# Substitutions in a minibinder against a YdhG-like protein

A valine sat on a helix of the target, a bacterial YdhG-like domain-containing protein, offering a hydrophobic spot amid many charged side chains. The starting 82-residue minibinder lay across it with two helices.

Target sequence: MNQLLRFSASVKRDPAIETWMKAHTGDLGVIAQHWFEVMRKCGDDVHELLHDGHPTACIADAAFGYVNAFKAHVNVGFFRGAEIADPEGLLEGTGKFMRHVKLRPDRDFNASALTKLIDTAYTDMKKRVQAESQRACSCCPSNEKRPNAGKSNDTHGRANSD

Starting binder: SGEDERQFLKNFKKKLAELQARKAALEKEVAALGVTGDVDILIPPAKLPPKQQVAQALKKTQNRISTLEQTKVDFLAVMRSN

The predicted pose of the binder on its target:
Amino acid sequence: MNQLLRFSASVKRDPAIETWMKAHTGDLGVIAQHWFEVMRKCGDDVHELLHDGHPTACIADAAFGYVNAFKAHVNVGFFRGAEIADPEGLLEGTGKFMRHVKLRPDRDFNASALTKLIDTAYTDMKKRVQAESQRACSCCPSNEKRPNAGKSNDTHGRANSD
Amino acid sequence: SGEDERQFLKNFKKKLAELQARKAALEKEVAALGVTGDVDILIPPAKLPPKQQVAQALKKTQNRISTLEQTKVDFLAVMRSN
Repeated sequence: MNQLLRFSASVKRDPAIETWMKAHTGDLGVIAQHWFEVMRKCGDDVHELLHDGHPTACIADAAFGYVNAFKAHVNVGFFRGAEIADPEGLLEGTGKFMRHVKLRPDRDFNASALTKLIDTAYTDMKKRVQAESQRACSCCPSNEKRPNAGKSNDTHGRANSD
Repeated sequence: SGEDERQFLKNFKKKLAELQARKAALEKEVAALGVTGDVDILIPPAKLPPKQQVAQALKKTQNRISTLEQTKVDFLAVMRSN
């Protein structure tokens, strides 16, 4: 019912996004690159792809945000924008779930509120992905006791901060 | 990455130089025309008298410079956060 939009092509670092950024120069490109970097930095679990010509940010393969540059503005988009808190009223759009914030370089905008909105979208998607994983995991009743191996899934090698 | 930061700064420097040059040209034009007063940047230019269109273009250019400079500050902070 509330299925997540997933892109199996998402990767940790997509070279097509670097190509996109090189092709979108000027102040619109500078703005787009910054806001996509904010999406990238939301967490170590952020993956990405160039989807439908737009740099797109995902948690694993579940999309939460994108950027797109037009002739006179940048859209910072949210795949489930209709379902996230927007206390400063930044979101625009009429789609069922998708919303965006329109940034024009010749006008002020509330960058702090937009940063918080991106974090809200990331946090919301992280909860949704975890809920899906928990439902799938609970479909294995033959393992209701603790595993004999003492390891469900090893801690991944200790990742240092980059 | 280091390449992301280098590409960003390259684009930033080029665009800032272009905007500063345009700002300087518009300042001369505003001074020559004797335009005074604030102009609402939300009014479509076609609805403004020609002298006020020049003043609006200057205000928009000043705003673009400010936006670009703040975006650089924010980007570098994000790239350099732990």

Every structure and outcome here was computed, and none was measured at the bench. Each round made substitutions in the incumbent, the best design so far, and was judged against it.

## Round 1: L19K

Binder L19, in helix 1, grazed target D27. Lysine here was predicted to impair binding severely. The variant could not be placed reliably, leaving unexplained why a positive charge near an aspartate fared so poorly.

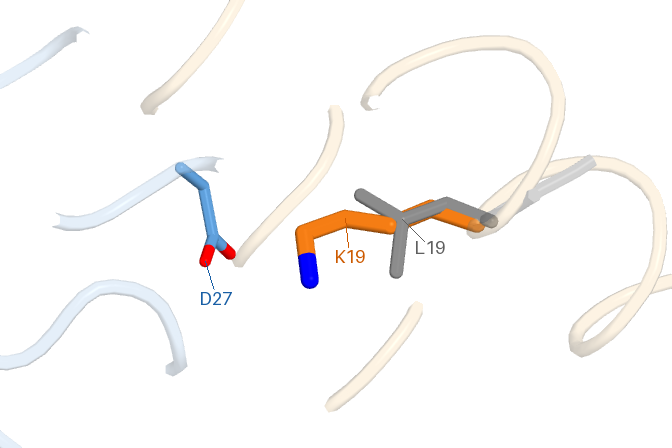
L19K overlaid on the incumbent's pose near target D27, with the old side chain gray, the new orange and target residues blue. In every panel, a dashed line is a polar contact in that particular model; a bond that most other predictions lack is treated as absent in the text.

## Round 2: D4E and A21K

In helix 1, binder D4 formed salt bridges with target R13 and R40 and a backbone hydrogen bond to Q33, close to E37. Binder A21 had no stable contact. The pair was predicted to impair binding. E4 kept the same partners and K21 found none, so the contacts offered no explanation.

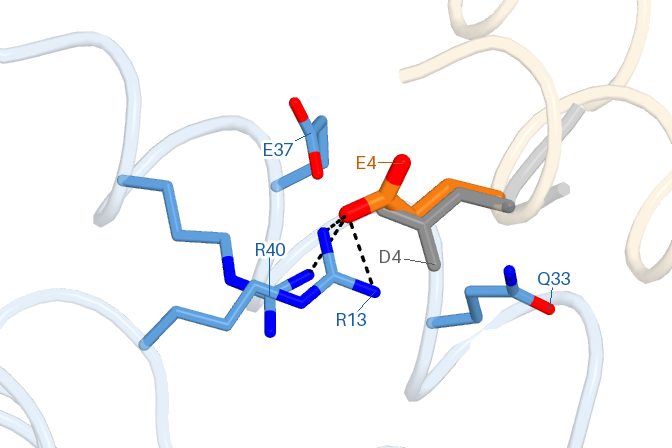
D4E among target R13, Q33, E37 and R40.

## Round 3: M79I

Binder M79, late in helix 2, rested against target E37. Isoleucine was predicted to improve binding and was carried forward. It still touched E37, while binder V78 gained target V38. The shorter, branched side chain may have let this end of the helix settle closer.

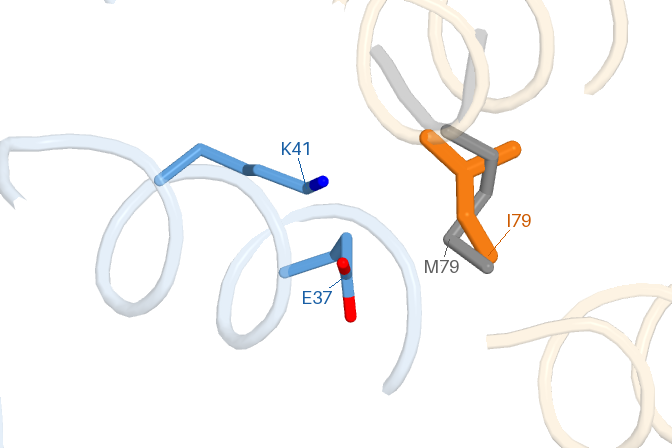
M79I beside target E37 and K41.

## Round 4: E3M and N82M

Binder E3, in helix 1, lay near the like-charged target E18, while terminal N82 had no steady partner. Two methionines were predicted to impair binding greatly. M3 touched target E18 and M82 reached K41, but binder V78 lost target V38, perhaps reflecting a shift in helix 2.

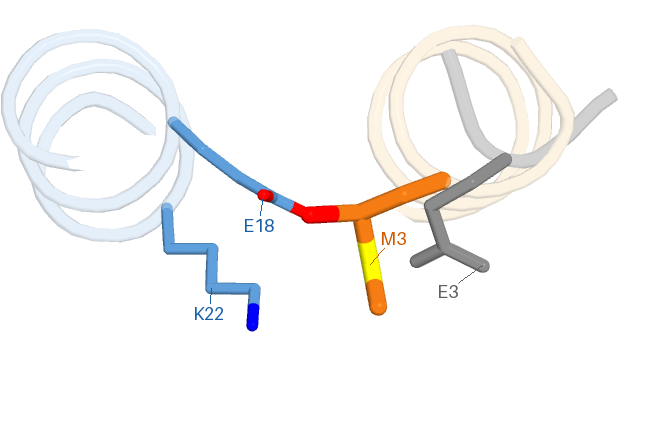
E3M near target E18 and K22.

## Round 5: D4E and V78A

Binder D4 bridged target R13 and R40, and V78 in helix 2 nestled against target E37, V38 and K41. The prediction was sharply impaired binding, with no dependable pose. Alanine probably gave up useful packing, although D4E, also present in round 2, could have contributed.

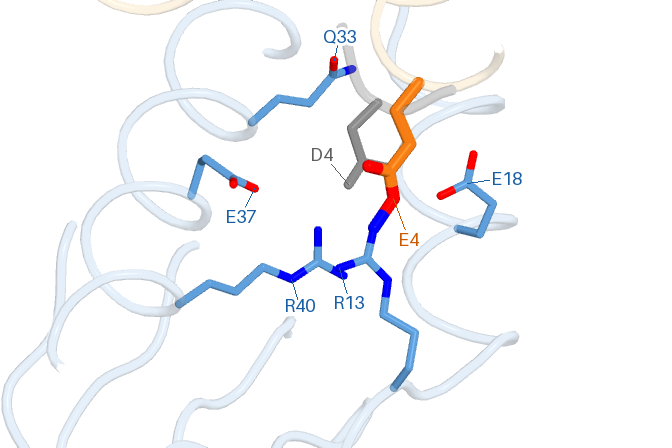
D4E with target R13, E18, Q33, E37 and R40.

## Round 6: D4V and F8Q

These substitutions replaced the binder's arginine-bridging D4 and, a turn along, F8, which covered target V30 and Q33. Together they were predicted to impair binding heavily. No trustworthy pose emerged. Losing both a charge and an aromatic ring plausibly unseated helix 1.

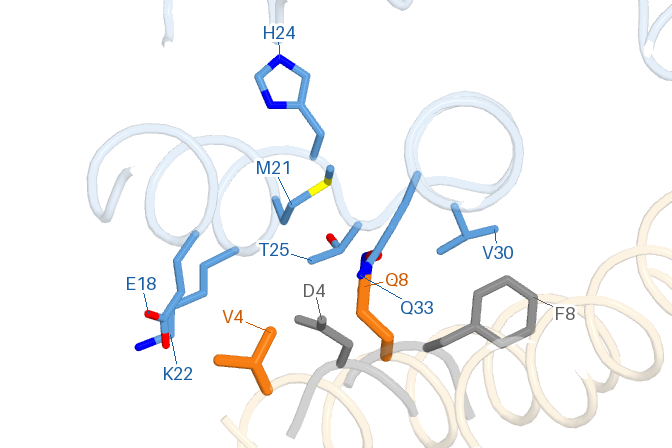
F8Q and D4V with target residues including M21, V30 and Q33.

## Round 7: K60R and I79E

In helix 2, binder K60 leaned on target D106, and I79 on target E37. Predicted binding was greatly impaired. R60 formed a salt bridge with D106 but approached target R107, while E79 sat near E37. Binder N82 gained target K41, and V78 lost target V38. Charge repulsion may have mattered, but neither substitution was isolated.

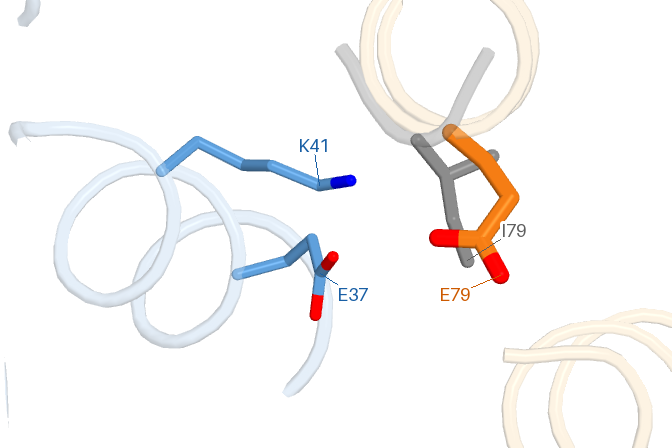
I79E beside target E37 and K41.

## Round 8: N11I and L68A

Binder N11, in helix 1, brushed target T25 and V30, and L68, in helix 2, pressed on target D27 and V30. The combination was predicted to impair binding severely, and its placement was uncertain. Trimming the leucine may have left V30 poorly covered, though losing the asparagine could also have counted.

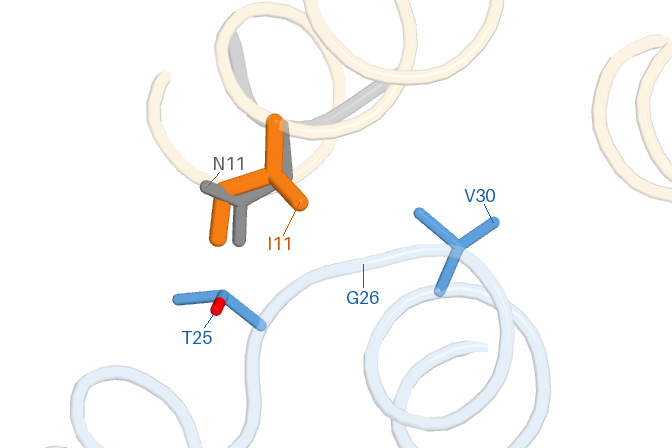
N11I overlaid on the incumbent's pose near target T25, G26 and V30.

## Round 9: N63V

Binder N63, in helix 2, lay against target D106 and hydrogen-bonded to its backbone. Valine alone was predicted to impair binding drastically, leaving no reliable pose. Its side chain cannot form hydrogen bonds, which suggested that the amide had helped fasten the binder to this target loop.

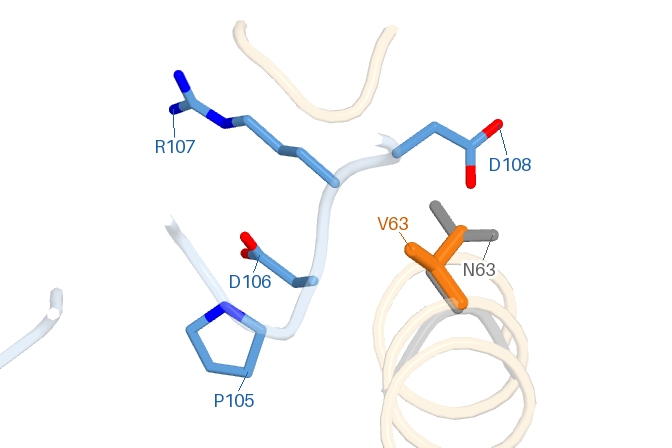
N63V overlaid on the incumbent's pose beside target P105 through D108.

## Round 10: L42Q and I79E

Binder L42, in the connecting loop, rested on target R107, and I79 on target E37. This pair was predicted to improve binding greatly, giving a new incumbent. Q42 only skimmed R107. E79 made a backbone hydrogen bond to target K41 despite the nearby E37. That bond may have helped, but given round 7, the effect of I79E seemed to depend on the accompanying substitution.

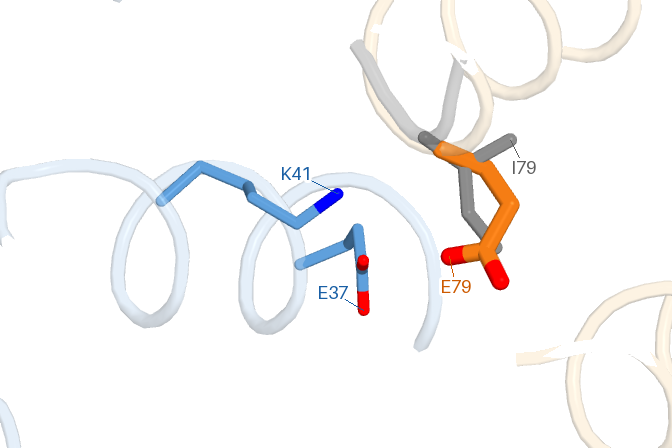
I79E with target E37 and K41.

## Round 11: T67F and V78N

In helix 2, binder T67 hydrogen-bonded to the backbone of target P105 and touched P105 and F109. Binder V78 contacted target E37, V38 and K41, with a backbone hydrogen bond to the last. Severely impaired binding was predicted, without a credible pose. Polar asparagine may have been a poor replacement for valine's packing.

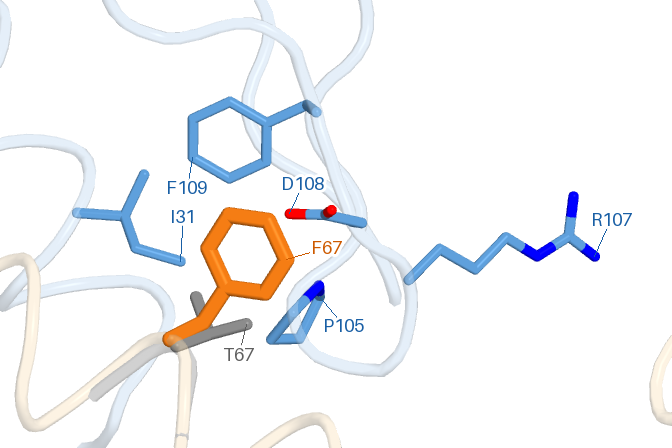
T67F overlaid on the incumbent's pose near target I31, P105 and F109.

## Round 12: F12W and R64N

Binder F12, in helix 1, grazed target V30. Binder R64, in helix 2, formed a salt bridge with target D27 and lay across P105 and D106. The substitutions were predicted to impair binding strongly, and the pose was unresolved. The missing charge was a plausible cause, as was crowding by tryptophan.

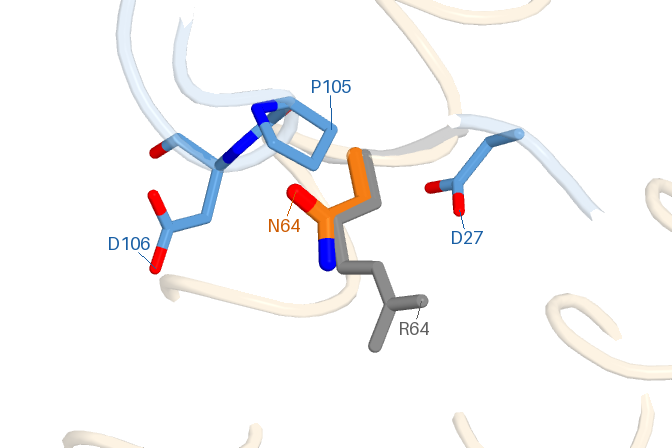
R64N overlaid on the incumbent's pose near target D27, P105 and D106.

## Round 13: K15A and Q42L

Binder K15, in helix 1, lay over target G26 and D27, while Q42 skimmed target R107. Predicted binding improved, and both substitutions were kept. A15 retained lysine's contacts, and the restored L42 settled on R107. Binder N11 gained a hydrogen bond to the target M21 backbone and L19 packed against target D27, although binder D4 and E79 lost their backbone hydrogen bonds. Small, helix-favoring alanine may have let helix 1 sit closer.

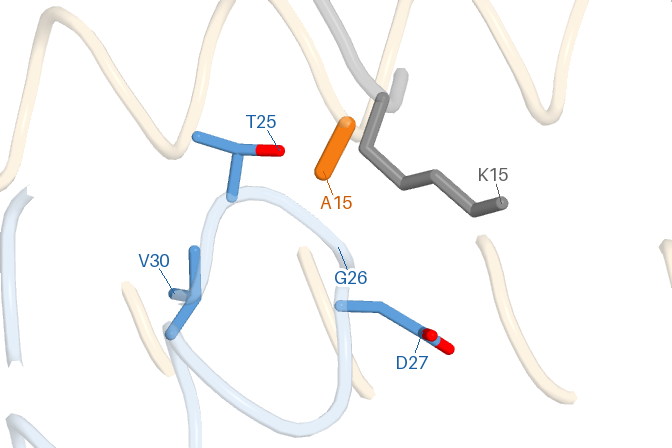
K15A facing target T25, G26, D27 and V30.

## Round 14: F8S and K60N

Binder F8 covered target V30 and Q33, and K60 touched target D106. Replacing both was predicted to impair binding badly. The binder moved to a different pose, where its new serine had no stable contact and N60 hydrogen-bonded to the target's own S8. As in round 6, removing the ring may have cost an anchor.

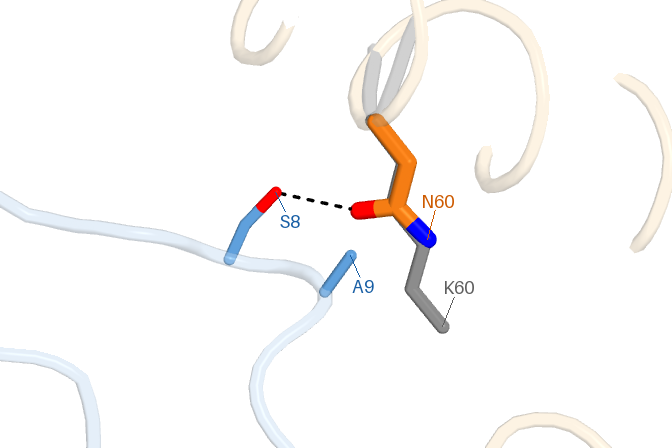
K60N near target S8 and A9, with the old binder overlaid on the new pose.

## Round 15: D74R

Binder D74, in helix 2, only just reached target H34. Arginine was predicted to leave binding essentially unchanged, so the incumbent stayed. R74 lay against target H34 and A111, contacts that apparently added little.

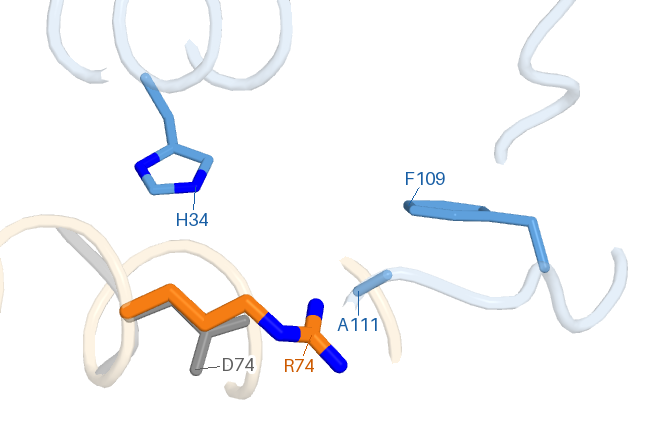
D74R near target H34, F109 and A111.

## Round 16: Q7R and L68V

Binder Q7, in helix 1, touched target K22, and L68 covered target D27 and V30. Predicted binding held about level, and neither substitution was kept. R7 formed a salt bridge with target E18, touched M21 and hydrogen-bonded to Q33, but approached R13 and R40. V68 kept leucine's partners. Binder T67 gained target I31, while A15 lost target D27. Gains and costs may have cancelled.

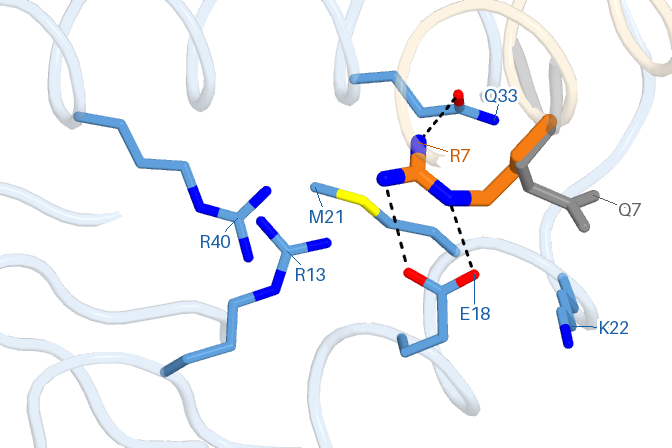
Q7R among target R13, E18, M21, K22, Q33 and R40.

## Round 17: T67F

Binder T67 touched target P105 and hydrogen-bonded to its backbone. Phenylalanine made little difference to predicted binding, and the incumbent stood. The ring met target I31, P105 and F109, perhaps offsetting the lost bond. Binder Q7 gained target M21 and Q33, while T71 lost target V30. This pointed to V78N as the likelier liability in round 11.

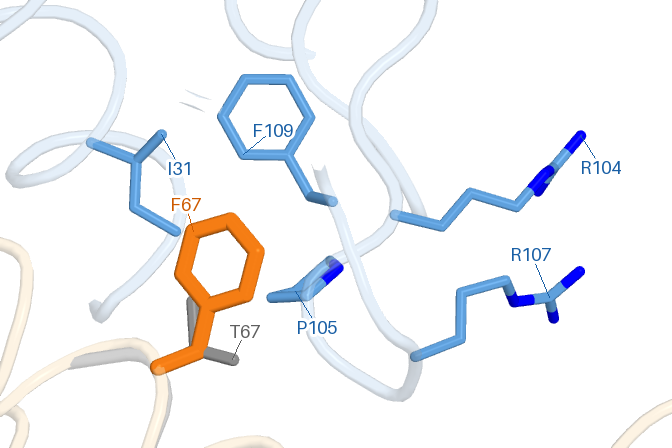
T67F among target I31, R104, P105, R107 and F109.

## The final design

The round 13 variant ranked best, with predicted binding far better than the start. Its net substitutions were K15A and M79E.

Final binder: SGEDERQFLKNFKKALAELQARKAALEKEVAALGVTGDVDILIPPAKLPPKQQVAQALKKTQNRISTLEQTKVDFLAVERSN

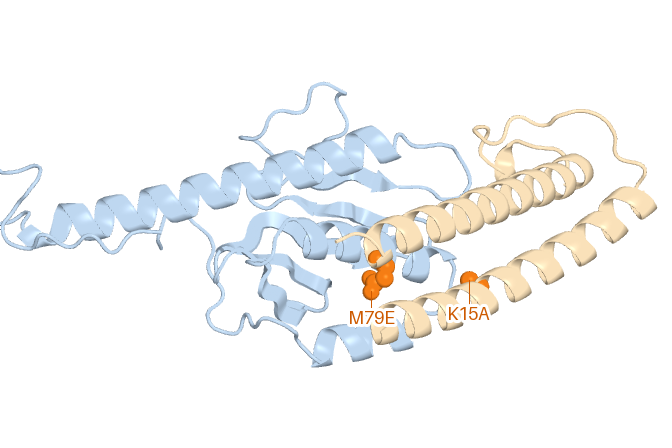
The final complex, with the target pale blue, the binder pale orange and side chains differing from the start as orange spheres.

## What the target wanted from a binder

The predictions favored hydrophobic cover over target V30, from binder F8 and a leucine or possibly valine at 68, plus binder V78 against target E37, V38 and K41. Around these, they favored binder N63 bonding to the target D106 backbone, D4 between target R13 and R40, and R64 and L19 beside target D27. Of these, only N63 and L19 were tested singly, so the other preferences were inferred from pairs.

The best predicted design also had a small residue at binder position 15 and glutamate at 79, though neither was isolated. Binder positions 67 and 74 tolerated larger side chains without benefit. The predictions disfavored lysine at binder position 19, valine at 63, and variants that replaced D4 or R64 or stripped hydrophobic bulk from 8, 68 or 78. Extra contacts alone did not ensure better predicted binding.